User: The target is a sensory transduction regulator from Streptomycetaceae.

Target sequence: MTADHEAHPAHVLLHTDWSRLVKQWATTAGLPVHDEDTHVSLDVTRRQAAADDLHVHLTTSSRFLVAFITNGRTLGPGELARAAAAANAWNIEQLMPTLSVWNVRGKQPHLAGVCTLPLLCRMSQNDFDGTASGWVDQATTMFARCREVFRL

Starting binder: SSLGAEFIFDLMFRLLGRAEARGADPEEVEELLRALRRAEADAENGVNSSERRRLMARVDALRDQ

The predicted pose of the binder on its target:
């Protein structure tokens, strides 16, 4: 081991490095990634047959890194009230993800969980990977409850 | 994907409504303008020109407050 070179487990600023942290997390986890103009998208295949596959879309806005996590299922008009009830039930008991119906005015209304981190946050890659993996695990539980309790 | 872009536009729509309700500082207005200009450059990705024009007019109104 050379004392002159130190592998620095650097904490980096999310404002400057969020995209690199996301892409390295995806690579380590074997997740397909699409780097788009306004965001980064990831596909998360769940190994359990009953668990929904997830789609994660990450962008920055104002002072936050914002992650949208959805199961990709478009809500029908008859499902919107039930989806709102499911979101309320989850949000009362859980701090994150924050669940709501998105794209209500468009053609593809979706339930999506939202997770945020302040862009002023400094994180190592390990900290980010643990945080992002925790988001996916919670979202998996969240959508299972939507399916099992609210038939969504 | 087009779904990801839709979430981002819905977010921008919500942030614009929030800014209109309580006013916005110049930094918030600039962020909204940047987001709308980027969306305009991606017009071929499904965002229609009349919706963009309405959103731009709303941001311009914020700048004039």
């Amino acid at each position: 081991m050379t004392a002159d070179h130190e592998a620095h487990p650097a904490h980096v600023l999310l404002h400057t490095d969020w995209s690199r942290l996301v892409k390295q997390w995806a690579t380590t986890a074997g997740l397909p990634v699409h780097d788009e103009d306004t965001h980064v998208s990831l596909d998360v295949t769940r190994r359990q047959a009953a668990a929904d596959d997830l789609h994660v879309h990450l962008t920055t806005s104002s002072r936050f890194l914002v992650a949208f996590i959805t199961n990709g299922r478009t809500l029908g008009p008859g499902e919107l009230a039930r989806a709102a009830a499911a979101a309320n039930a989850w949000n009362i008991e859980q701090l994150m993800p924050t669940l709501s119906v998105w794209n209500v005015r468009g053609k593809q209304p979706h339930l999506a969980g939202v997770c945020t981190l302040p862009l002023l946050c400094r994180m190592s890659q390990n900290d980010f990977d643990g945080t992002a993996s925790g988001w996916v695990d919670q979202a998996t539980t969240m959508f299972a409850r939507c399916r099992e309790v609210f038939r969504l | 994907s087009s779904l990801g872009a839709e979430f981002i536009f819905d977010l921008m729509f919500r942030l614009l409504g929030r800014a209109e309700a309580r006013g916005a500082d110049p930094e918030e207005v600039e962020e909204l303008l940047r987001a709308l200009r980027r969306a305009e450059a991606d017009a071929e990705n499904g965002v229609n020109s009349s919706e963009r024009r309405r959103l731009m007019a709303r941001v311009d109104a914020l700048r004039d407050q």

All structures and effects here come from computation, not experiment.

Does D10Y with D42R disrupt the binder's association with the target?

Expert: Yes, predicted association is severely disrupted. The binder's D10, in helix 1, rests against target W102 and hydrogen-bonds to the N103 backbone, a fit that bulky tyrosine may spoil. D42R, in helix 2, removes a negative charge near target D37, which looks sensible, but the variant has no reliable pose, so neither change can be singled out.

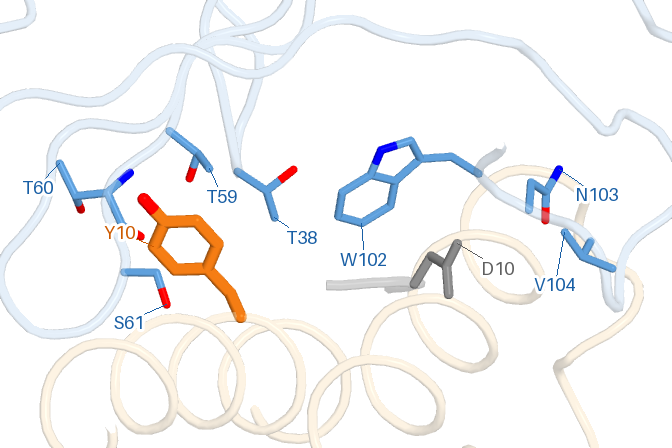
D10Y overlaid on the earlier pose near target W102 and N103, with the old side chain gray, the new one orange and target residues blue. These views use one predicted model apiece and draw its polar contacts as dashes; only those that persist from model to model count as bonds in the text.

User: Tell me plainly whether S49K helps or harms binding.

Expert: It harms predicted binding. S49, in helix 3, has no lasting contact with the target, and the lysine variant cannot be placed with confidence, so the contacts offer no explanation.

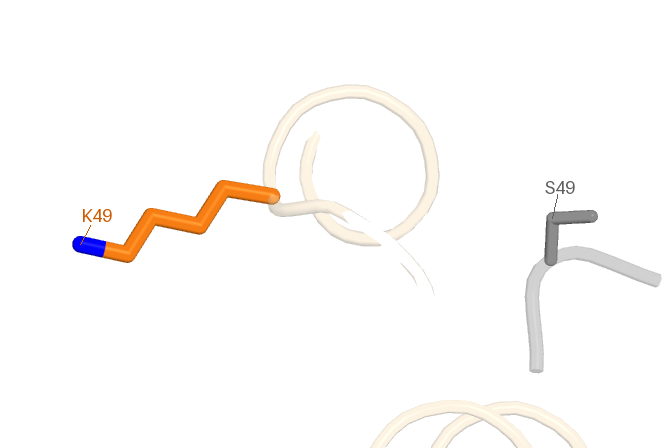
S49K overlaid on the earlier pose, with no target residue close enough to draw.

User: Do E6Q, S49K and D60N together make this a better binder?

Expert: Yes, a far better one in the predictions, and all three are kept. Q6 retains the hydrogen bond to target Q108 and adds one to N103. N60 hydrogen-bonds to target S61 and the S62 backbone, where D60 had no steady contact; unlike a carboxylate, an amide can donate hydrogen bonds. K49 only grazes the target's E36–T38 loop, but its helix now engages: R52 and M56 lie against T38, and R53 forms a salt bridge with D37. Since S49K alone is unfavorable, the gain presumably needs at least one of the other changes.

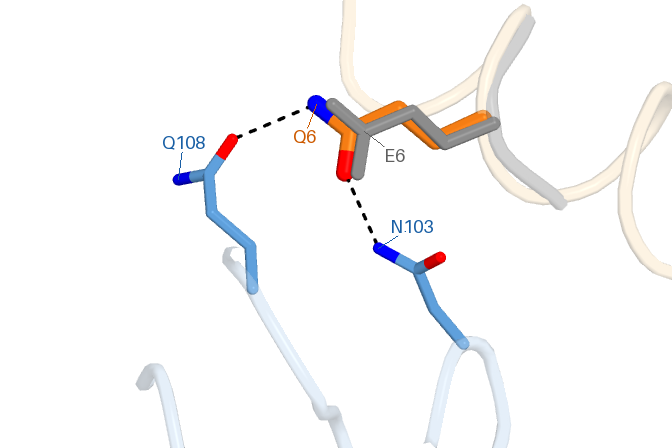
E6Q beside target N103 and Q108.

User: Is I8V with R53K something I'd regret ordering, binding-wise?

Expert: Probably; predicted binding gets worse. The shorter V8 still touches target H39 and T59 but no longer T38, and K53 loses the salt bridge to D37. The pose shifts, and R52 and M56 leave T38 too. Either change could be responsible.

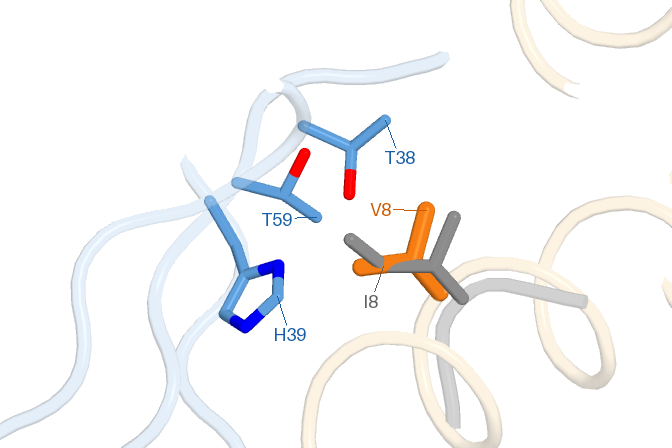
I8V near target T38, H39 and T59.

User: Would A5Y with L11A bind any differently from the best design so far?

Expert: Yes, more weakly, as modelled. A5 only brushes target H39, whereas Y5 lies against it and hydrogen-bonds to E36 and D37. However, A11 keeps only W102 of the target's F68 and W102 that leucine covers, and R52 replaces R53 as D37's partner. The lost hydrophobic packing may outweigh the new bonds.

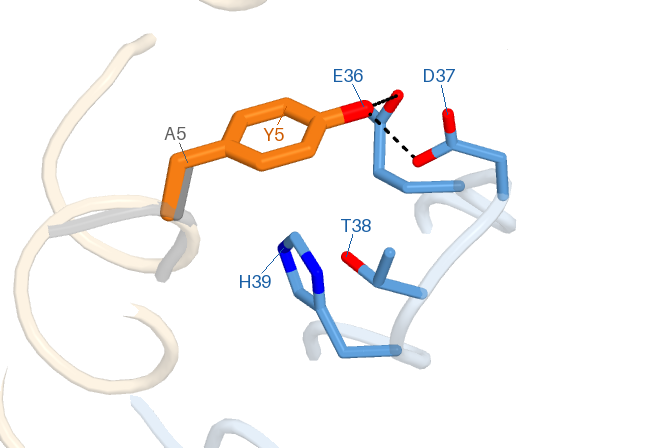
A5Y beside target E36, D37, T38 and H39.

User: Does the F7Q variant enhance binding?

Expert: No, it reduces predicted binding. The binder's F7 sits among target H57, F68, T70, W102, H110 and A112, a strand surface rich in rings. Glutamine keeps F68 and hydrogen-bonds to H110 but gives up the rest, and nearby L3 and Q6 lose contacts too. A flexible polar chain seems a poor substitute for the flat hydrophobic ring.

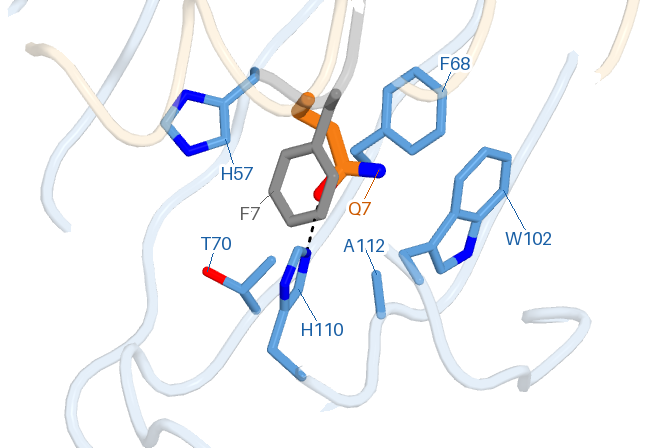
F7Q among target H57, F68, T70, W102, H110 and A112.

User: Do I8V, A41E and M56K disrupt association?

Expert: Yes, badly, in the prediction. V8 again loses target T38, and so does K56, which swaps methionine's greasy side chain for a charged one. Position 41 has no steady contact either way. R52, R53 and N60 also lose interactions, suggesting that helix 3 loosens as a whole.

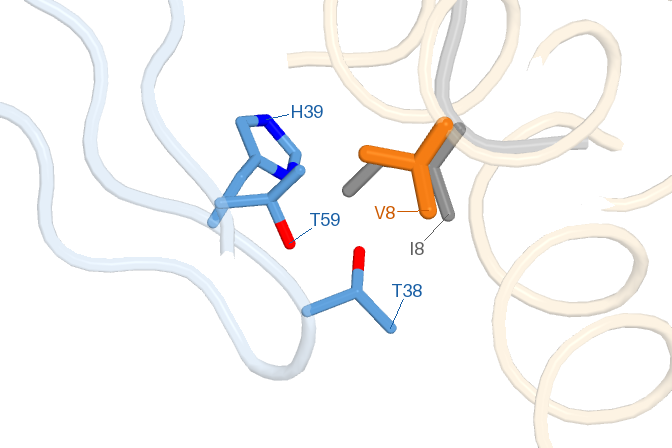
I8V alongside target T38, H39 and T59.

User: Do F7Q, M56K and D64E help or harm?

Expert: They harm predicted binding greatly, leaving no dependable pose. The variant gives up both the F7 ring and the methionine on target T38, while D64 only skims S62 to begin with. F7Q is unfavorable alone, and the others may compound it.

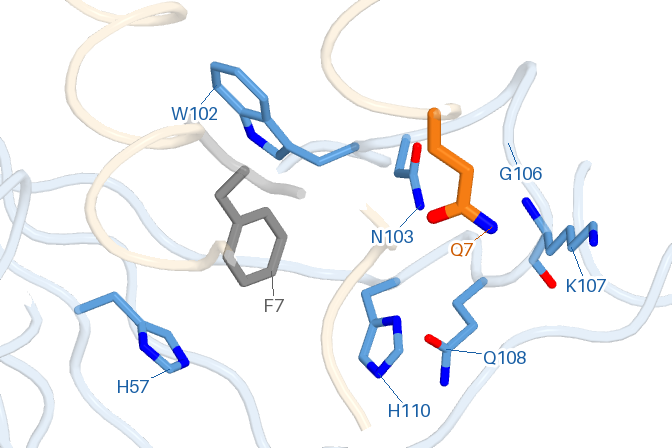
F7Q overlaid on the earlier pose near target H57, W102 and H110.

User: Does L3E make this a better binder?

Expert: No, it is predicted to be about the same, and is not kept. Near the start of helix 1, leucine leans on target H110, whereas glutamate hydrogen-bonds to H55 and H57. Histidines suit either partner, so this looks like an even trade.

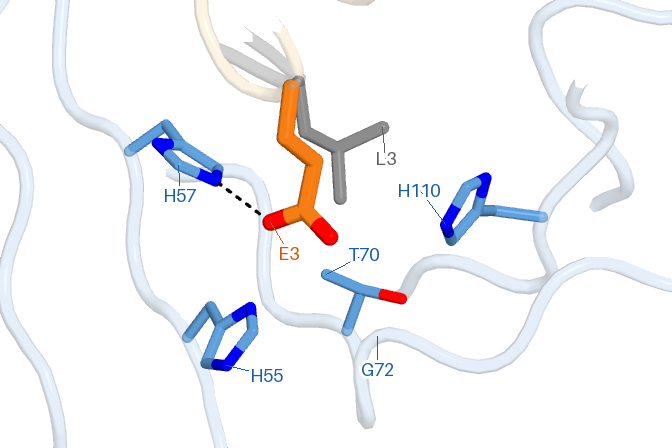
L3E near target H55, H57 and H110.

User: Would I regret ordering R63N?

Expert: No, it improves predicted binding and is carried forward. At the end of helix 3, both arginine and asparagine merely graze target S62, so their contacts don't explain the gain. The target has its own R63 next to S62, so reduced charge repulsion is one possibility.

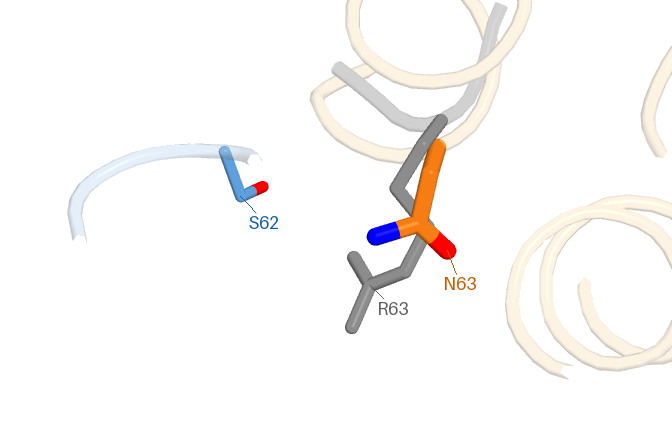
R63N beside target S62.

User: Would F7K, D10P and R14L together change how it binds?

Expert: Yes, it is expected to bind far more weakly, with no trustworthy pose. All three original residues touch target W102, and D10 and R14 hydrogen-bond to the backbone at N103 and V101. Lysine brings charge to the aromatic patch, proline tends to break helices, and leucine's side chain cannot hydrogen-bond. Any of these could contribute.

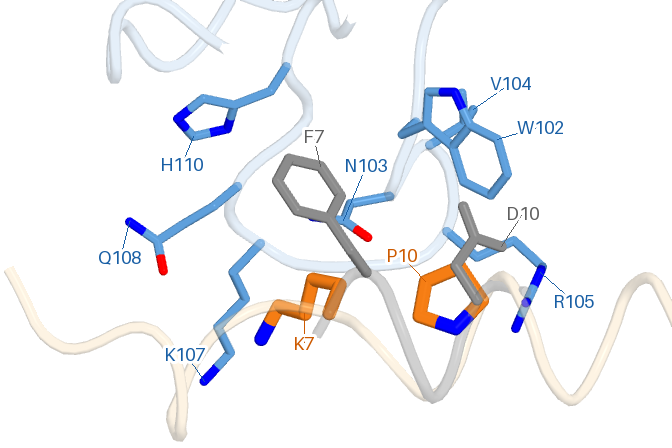
F7K and D10P overlaid on the earlier pose near target W102, N103 and H110.

User: Does S50A with R53N enhance binding?

Expert: No, it sharply reduces predicted binding. R53 holds target D37 through a salt bridge and a backbone hydrogen bond, while the short, neutral N53 scarcely reaches it. S50A removes only a glancing contact with D37, so the arginine is the likelier loss.

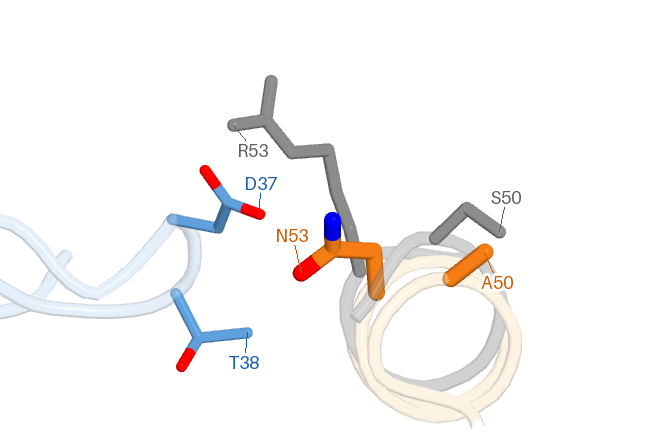
R53N and S50A near target D37 and T38.

User: Do R52W, R53L and N60H disrupt association?

Expert: Yes, predicted association suffers heavily. W52 still rests on target T38, and H60 preserves the hydrogen bonds to S61 and S62, but L53 cannot pair with D37. The binder also loses K49's salt bridge to E36 and M56's contact with T38. A weakened hold on this acidic loop is a plausible cause.

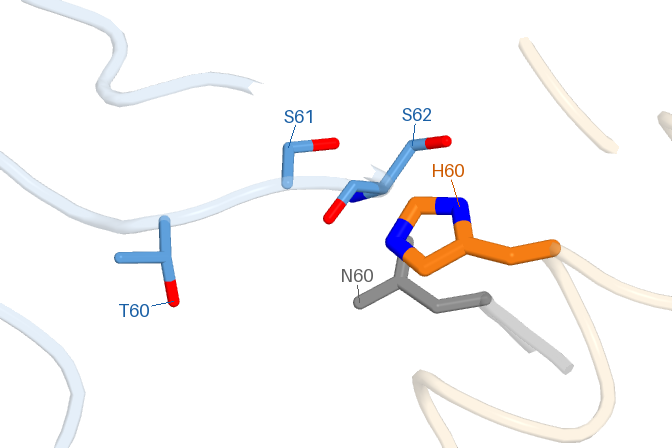
N60H beside target T60, S61 and S62.

User: Plainly, does Q6E with F7H help or harm?

Expert: It harms predicted binding considerably. E6 hydrogen-bonds to target N103 in place of Q108. H7 hydrogen-bonds to H57 and H110 and keeps F68, but loses T70, W102, N103 and A112. A smaller, polar ring probably covers this patch too poorly, though the reversal at position 6 may also count.

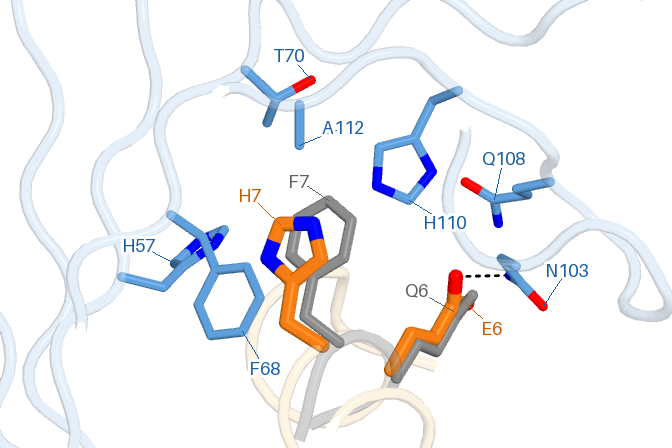
F7H and Q6E near target H57, F68, N103 and H110.

User: Does R14F with D64E make a better binder?

Expert: No, a far worse one, as computed. R14 lies against target W102 and hydrogen-bonds to the V101 backbone, and phenylalanine does neither. E64 keeps the hydrogen bond that D64 now makes to target S62 and adds a salt bridge to the target's R63, so suspicion falls mainly on R14F.

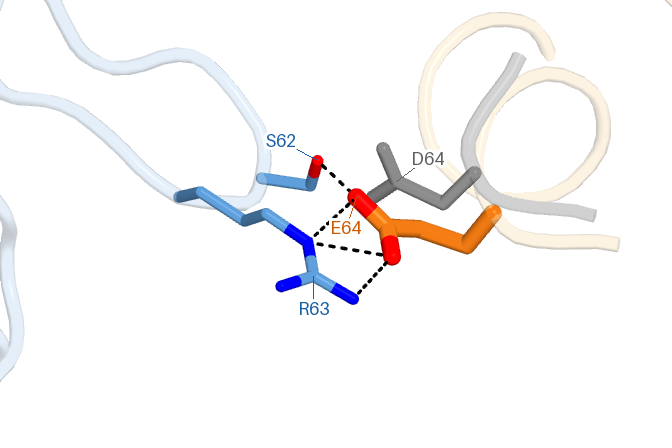
D64E beside target S62 and R63.

User: Is L3E with R52M an order I'd regret?

Expert: No, predicted binding improves, and both changes stay. E3 again trades target H110 for H55 and H57. M52 sits on T38 as arginine did, perhaps suiting threonine's methyl group better. K49 settles against E36, while Q6 lets go of Q108. L3E alone is neutral in an earlier design, which points to R52M or the combination.

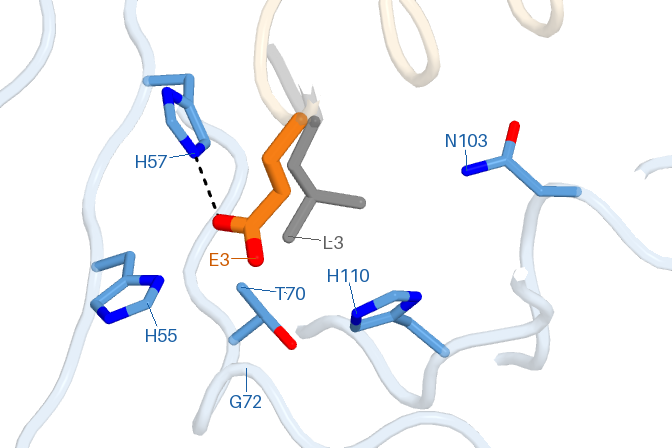
L3E near target H55, H57 and H110.

User: Would R53K alone bind any differently from the best design so far?

Expert: No, essentially no differently in the prediction, so arginine stays. Lysine keeps the salt bridge to target D37, and K49 picks up T38 as M56 leaves it. A positive charge seems sufficient here, although lysine loses that bridge in the earlier variant with I8V.

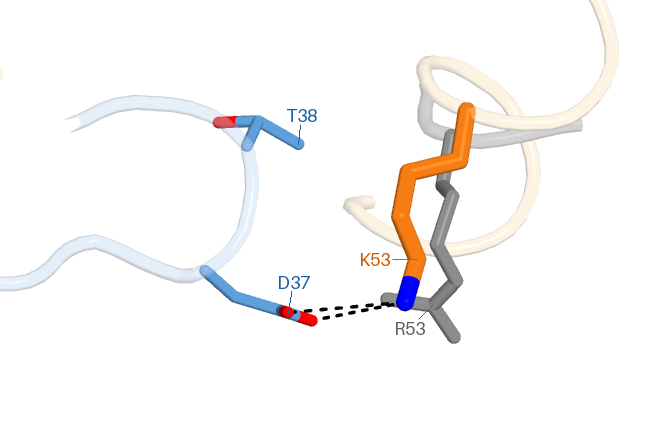
R53K beside target D37 and T38.

User: Does F7W with M56Q enhance binding?

Expert: No, predicted binding falls steeply. The larger W7 keeps target H57 and F68 but moves toward H39 and T59, abandoning T70, W102, H110 and A112, and E3 loses its histidine hydrogen bonds. Q56 exchanges T38 for hydrogen bonds to T59 and the T60 backbone. Tryptophan may be too big, but its effect isn't isolated.

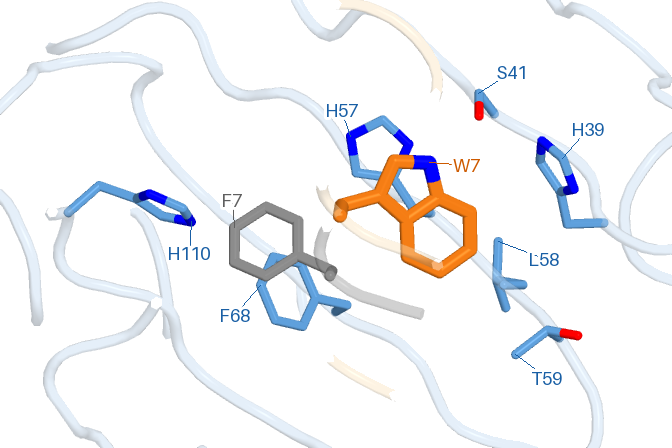
F7W among target H39, H57, T59 and F68.

User: Which design comes out best, and what does this target want?

Expert: The best carries L3E, E6Q, S49K, R52M, D60N and R63N. It has a confidently modelled interface and is predicted to bind far better than the start.

Final binder: SSEGAQFIFDLMFRLLGRAEARGADPEEVEELLRALRRAEADAENGVNKSEMRRLMARVNALNDQ

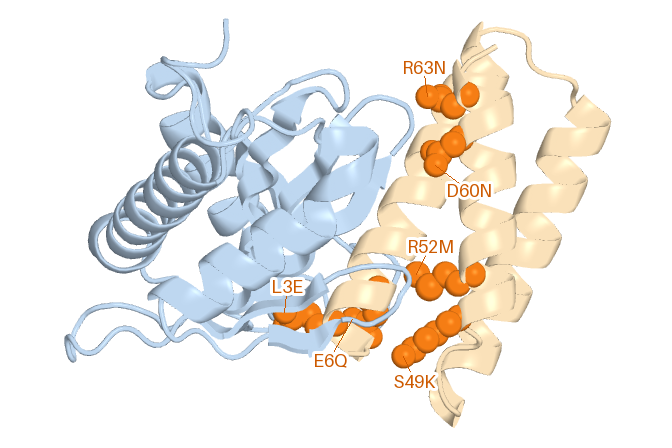
The final complex, with the target pale blue, the binder pale orange and side chains that differ from the start as orange spheres.

On helix 1, the predictions favor phenylalanine at 7, against the target's aromatic patch around F68, W102 and H110. Hydrophobic I8 and L11 flank it, while D10 and R14 combine contact with W102 and hydrogen bonds to the target's backbone. Position 3 accepts leucine or glutamate beside the histidines.

On helix 3, they favor positive charges at 49 and 53 facing target E36 and D37, methionines at 52 and 56 on T38, and polar N60 and D64 at S61 and S62, with asparagine over arginine at 63. Much of this evidence comes from combined changes, and K49 is unfavorable when added alone.

The predictions argue against replacing F7, shrinking I8 or L11, removing the backbone hydrogen bonds of D10 and R14, neutralizing 53, or making 56 polar. Variants that gain hydrogen bonds while giving up hydrophobic packing generally fare worse.